User: The target is bacterial nicotinamide-nucleotide amidase: MTIMLEELLREYMRSRGLTLATAESCTGGLVSDRITNISGSSEYFPGGVVAYAYEAKVNLLGVSWDTLNAHGAVSAETVLEMARGARKTFNTDIGISVSGIAGPTGGLPEKPVGTTWFGLATAAGEWTRHFVWDGNRIQNKHYSSEAALQFVVDYLEGKLS

The starting nanobody, numbered sequentially along its chain, is: QVQLQESGGGLVQAGGSLRLSCTTSGFTDEYSLYSWFRQAPGEEREFVGGIFSNGRFADYADSVKGRFTISRDNAKNTFYLQMNSLKTEDTAVYYCARIDISATKPSESVWGQGTQVTVSS

Here is the predicted structure of the unmutated complex.
């Protein structure tokens, strides 16, 4: 039987008494939607921010204009600030962020369509990941939501160094 | 290191069916995205469909939707592309690819060598 990542997340978060907030761009709220599909998620998930525009990242999550101007919205630097922003805004133990180029347009040679960065912020440390997805726009959003949840689960399982 | 090997290609008449296999070897993380691509002569590589290693989120390019199905055999470390109602336009070299989504560093697709599918009229 295949366990959904959002069900596994519930087990970890409840047993440890931890809380989680999201900062989403390219996924449009899909990570948060998947989290809230699980009964009892309000116990550990107070909310998230969908920050699609640069101004939303700045105003709602505290991403600096310097970071956006220097690195763009799809970068390690931006997703770390987004994850910190979610964690601060919702006063949670964990902040998870995602920002990427879902396509079909918007790619650059150094950041092709499908490039997606993830940030994870906790008191114990901060990490980033990135992938380049090869699907269409909708598929890439789904792939990104799965990768965001896997990132949090990897942290909870002690697999991040 | 992870290696991918495609098999099952060949010559088939239009309207026929063919099943491609992608077998993984070497150490594999338990959670990955597997995808099929194809490339016809003189054209860019085209996404065909993808599935996560636990069988979730199977999806397909519009050009093959309803005709192609991706599945996995967990016991054999193999995933499949079942191609039905084949058209001459499906003629291409087919590749499988893998991204480990639990990796801790920037991840790139690992690609197979490709298998030729030729659909004759």

All structures and outcomes here come from prediction, not measurement. What does Y31K in CDR1 do?

Reply: Y31K is predicted to be harmful. The binder's Tyr31 hydrogen-bonds to target Glu146 and lies against it and Gln150. With lysine, no reliable binding arrangement emerges, which suggests that a positive charge cannot replace the ring, even beside a glutamate.

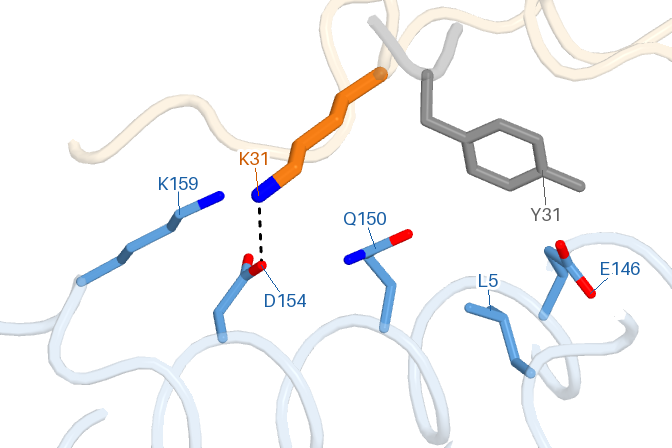
Y31K, with the old side chain gray, the new one orange, and target residues including Glu146 and Gln150 blue. The close-ups each come from a single predicted structure, whose polar contacts are dashed; only those that persist from model to model count as bonds in the text.

User: What about F52L in CDR2?

Reply: This mutation is also predicted to be harmful. The binder's Phe52 rests against Tyr143 and Glu146 on a target helix, and the leucine variant cannot be placed with confidence. Leucine is hydrophobic too, but probably lacks the broad face this surface needs.

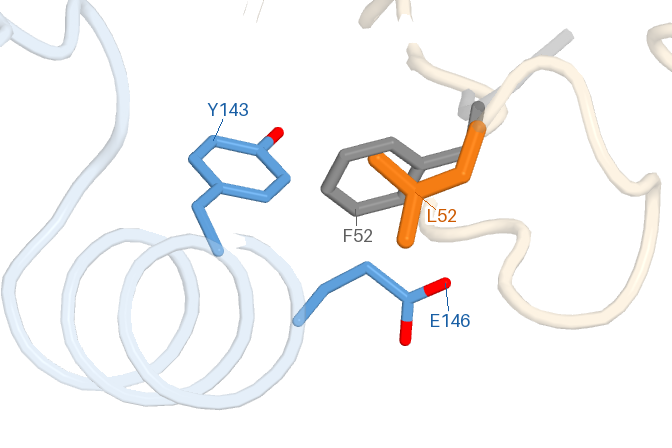
F52L beside target Tyr143 and Glu146.

User: And S102G in CDR3?

Reply: S102G is predicted to be helpful and becomes the running best. The serine touches target Gln150, and its backbone hydrogen-bonds to Arg129. Glycine only grazes target Arg129 and Asp154, while the binder's Ile99 leaves target Trp133. These losses don't explain the gain, though glycine may let the loop bend more comfortably.

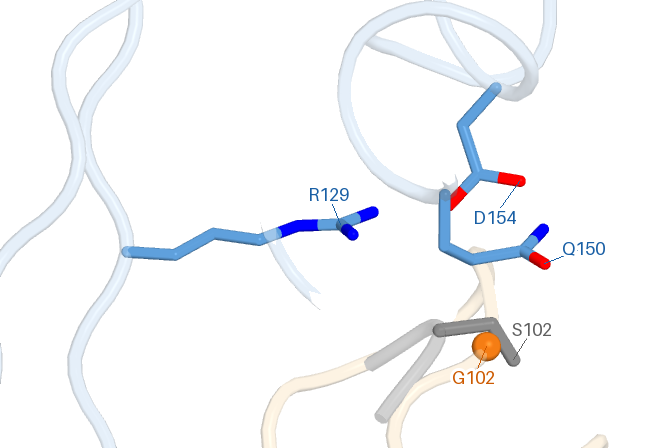
S102G with target Arg129, Gln150 and Asp154.

User: How does G50V in CDR2 fare?

Reply: The prediction is that it is very harmful. The binder's Gly50 just brushes target Tyr143, and valine leaves no convincing complex. There may be no room for a branched side chain here.

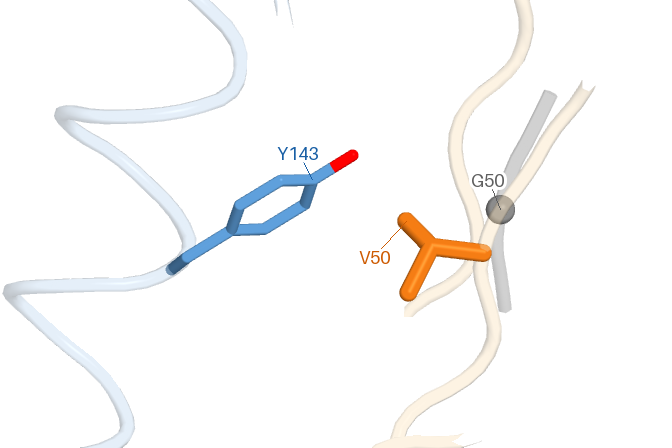
G50V next to target Tyr143.

User: What happens with A103G in CDR3?

Reply: It is predicted to be helpful, and joins S102G in the running best. Before this step, the alanine lies against target Asp154 and Lys159, with a backbone hydrogen bond to Asp154. Glycine keeps that bond and adds one to target Arg129, and the binder's Ile99 regains target Trp133. A more flexible backbone plausibly reaches both partners.

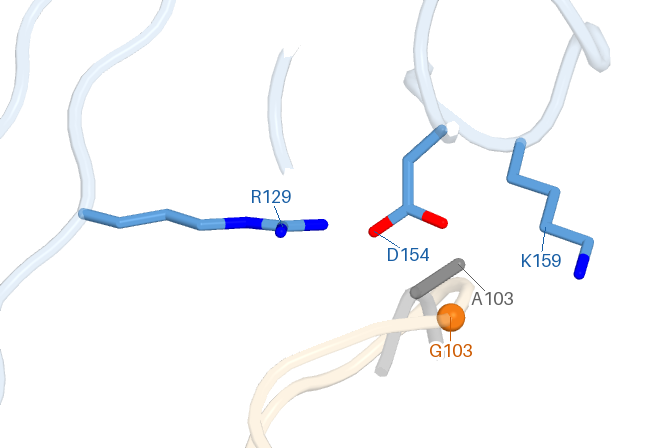
A103G with target Arg129, Asp154 and Lys159.

User: What does D59E in CDR2 do?

Reply: D59E is predicted to be helpful and is carried forward with both glycines. The aspartate rests on target Gln139, whereas glutamate hydrogen-bonds to His142 and lies against it and Tyr143. The extra methylene probably gives the same charge a better reach. Elsewhere, the binder's Ser35 gains a hydrogen bond to target Asp134, and its Ser107 gains a backbone bond to target His130 and contact with Phe131.

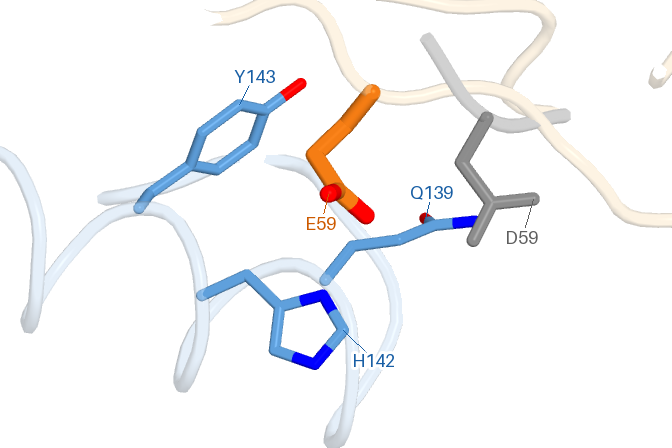
D59E with target Gln139, His142 and Tyr143.

User: And F52V in CDR2?

Reply: Valine here is predicted to be very harmful. The binder's Phe52 now spans target Trp133, Tyr143 and Glu146, and the variant has no dependable placement. As with leucine, a smaller aliphatic group seems unable to stand in for the ring.

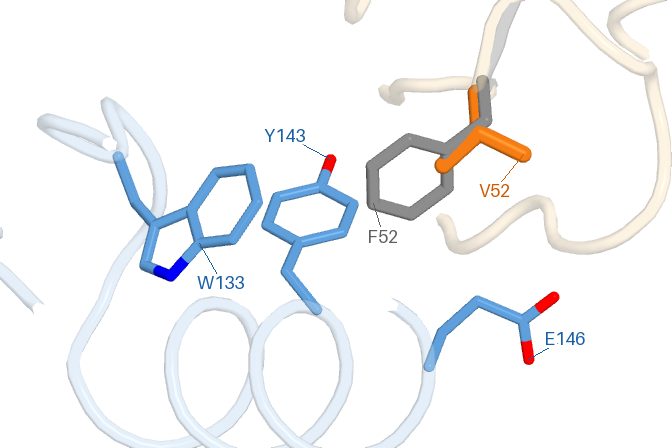
F52V laid onto the earlier design's pose, with target Trp133, Tyr143 and Glu146.

User: How about Y31R in CDR1?

Reply: This step is predicted to be strongly harmful. In the running best, Tyr31 fits against target Phe131, Ala147 and Gln150. Arginine keeps only Gln150, to which it hydrogen-bonds. The binder shifts, its Ser35 and Asn54 lose hydrogen bonds, and its Phe52 leaves target Trp133. Together with lysine, this suggests that the patch prefers a ring to a flexible, charged chain.

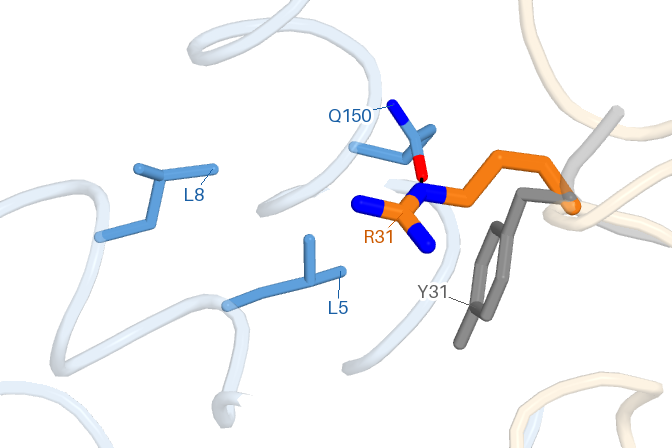
Y31R with target Leu5, Leu8 and Gln150, the old binder laid onto the new pose.

User: What does I99L in CDR3 do?

Reply: It is predicted to be harmful. Isoleucine contacts target Val132, Trp133 and Asp134, while leucine meets Phe131 and Trp133 in a shifted complex. The binder's Tyr31 trades target Phe131 and Ala147 for Glu146, and its Ser35 loses the bond to target Asp134. The two side chains are the same size, so the branch point probably matters.

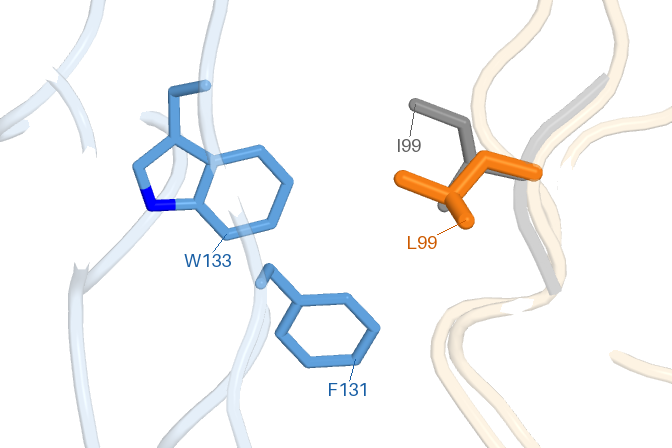
I99L with target Phe131 and Trp133, the old binder laid onto the new pose.

User: And F57M in CDR2?

Reply: A very harmful effect is predicted. The binder's Phe57 covers target His142 and Glu146, and methionine yields no trustworthy arrangement. A flexible chain likely covers this helix less well than a rigid ring.

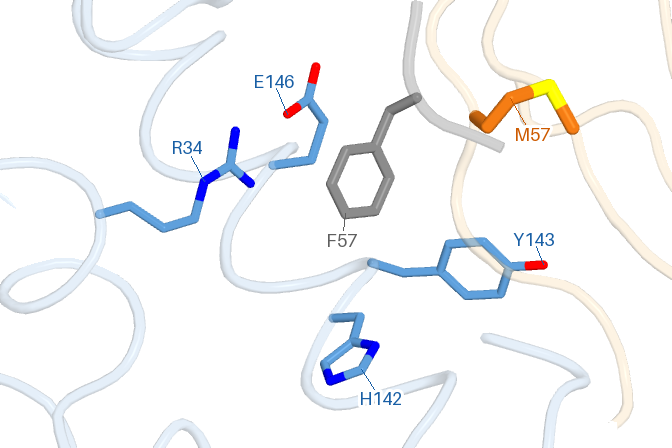
F57M laid onto the earlier design's pose, near target His142 and Glu146.

User: What about P106Y in CDR3?

Reply: P106Y is predicted to be harmless but no improvement, so it is not kept. Proline only skims target His130, and tyrosine finds no lasting partner. The binder's Ser107 loses its contacts with target His130 and Phe131 at no evident cost.

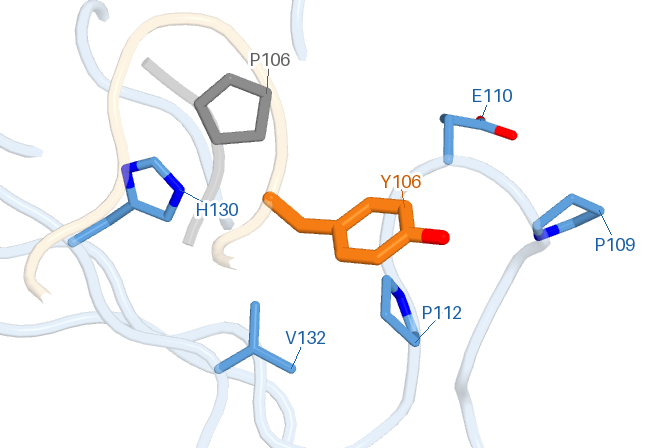
P106Y near target His130 and Val132, the old binder laid onto the new pose.

User: And P106E?

Reply: Glutamate is likewise predicted to be harmless, leaving the running best unchanged. Like proline, it hardly reaches target His130, and the binder's Ser107 loses its backbone bond to that residue. Position 106 appears to lie at the tolerant edge of the interface.

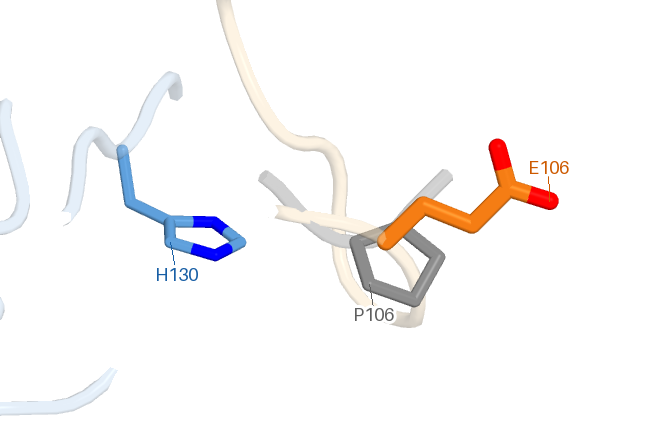
P106E beside target His130.

User: How does E59R in CDR2 fare?

Reply: It is predicted to be severely harmful. The binder's Glu59 hydrogen-bonds to target His142 and touches Tyr143, but the arginine variant cannot be placed reliably. Reversed charge, added bulk or both may be responsible.

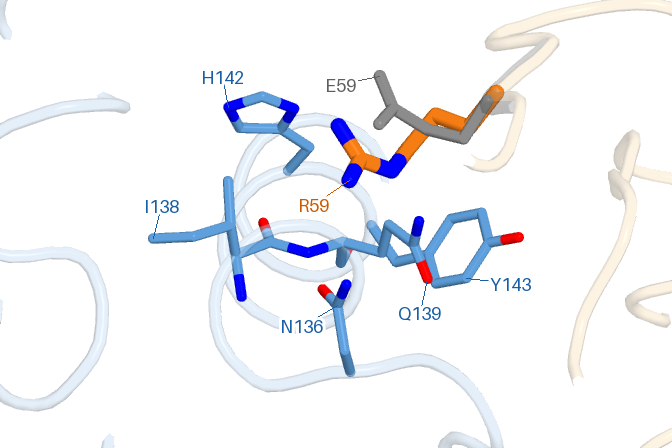
E59R laid onto the earlier design's pose, near target Gln139, His142 and Tyr143.

User: What happens with I101V in CDR3?

Reply: This mutation is predicted to be very harmful. Isoleucine lies on the target strand at Arg129 and Phe131. Valine touches target Phe131 and Trp133 and makes a backbone bond to Arg129, but the binder moves, its Tyr31 sliding to target Glu146 and its Ser35 losing target Asp134. Isoleucine's extra carbon may help hold the whole binder in place.

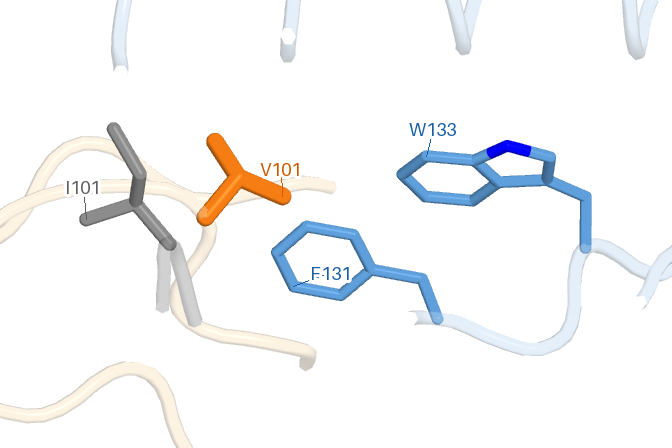
I101V with target Phe131 and Trp133, the old binder laid onto the new pose.

User: And G102N in CDR3?

Reply: Asparagine is predicted to be highly harmful here. The binder's Gly102 now forms a backbone-to-backbone hydrogen bond with target His130. Asparagine instead leans on target Gln150, as serine does in the starting design, and the binder shifts, again displacing its Tyr31 and breaking its Ser35 bond. A side chain here may keep the loop from settling against the strand.

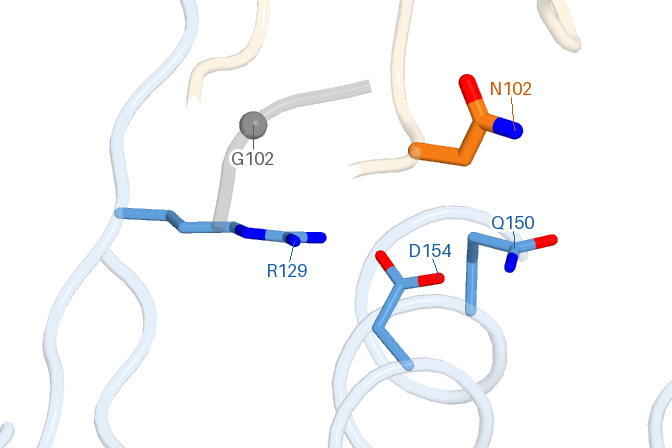
G102N with target Arg129, Gln150 and Asp154, the old binder laid onto the new pose.

User: What does N54G in CDR2 do?

Reply: N54G is predicted to be very harmful. The binder's Asn54 hydrogen-bonds to target Gln150, whereas glycine makes no consistent contact and the binder sits differently. Losing the amide probably removes an anchor, and may also loosen the loop.

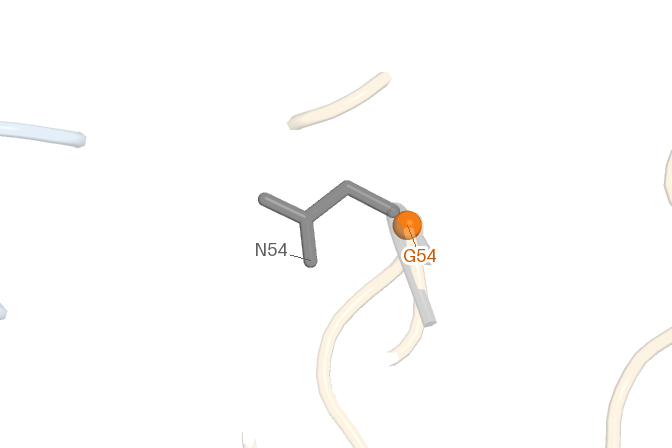
N54G, the old binder laid onto the new pose, with no target residue close enough to draw.

User: Which design comes out best overall?

Reply: S102G/A103G/D59E, which is predicted to be far better than the start, with moderate confidence in its modelled interface. Its sequence is: QVQLQESGGGLVQAGGSLRLSCTTSGFTDEYSLYSWFRQAPGEEREFVGGIFSNGRFAEYADSVKGRFTISRDNAKNTFYLQMNSLKTEDTAVYYCARIDIGGTKPSESVWGQGTQVTVSS

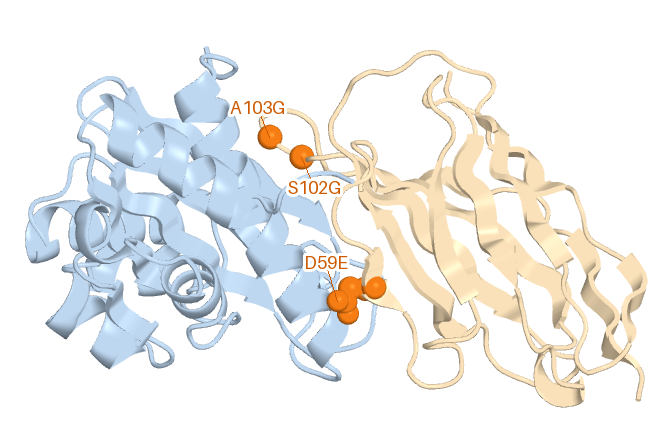
The whole final complex, target pale blue and binder pale orange, with side chains that differ from the start as orange spheres.

User: What does this target want from a binder?

Reply: The predictions favor aromatic rings at binder positions 31, 52 and 57, covering the target helix from His142 to Gln150 and nearby Phe131 and Trp133. They also favor polar groups of the right reach, with the binder's Glu59 bonding to target His142 and its Asn54 to target Gln150. In CDR3, they prefer isoleucines at 99 and 101 against the target stretch from Arg129 to Asp134, followed by glycines at 102 and 103. Binder position 106 tolerates both tyrosine and glutamate.

In the binder, the predictions disfavor positive charges at 31 or 59, non-aromatic replacements at 52 or 57, valine at 50, glycine at 54 and asparagine at 102. Even the conservative swaps of leucine at 99 and valine at 101 are predicted to be harmful.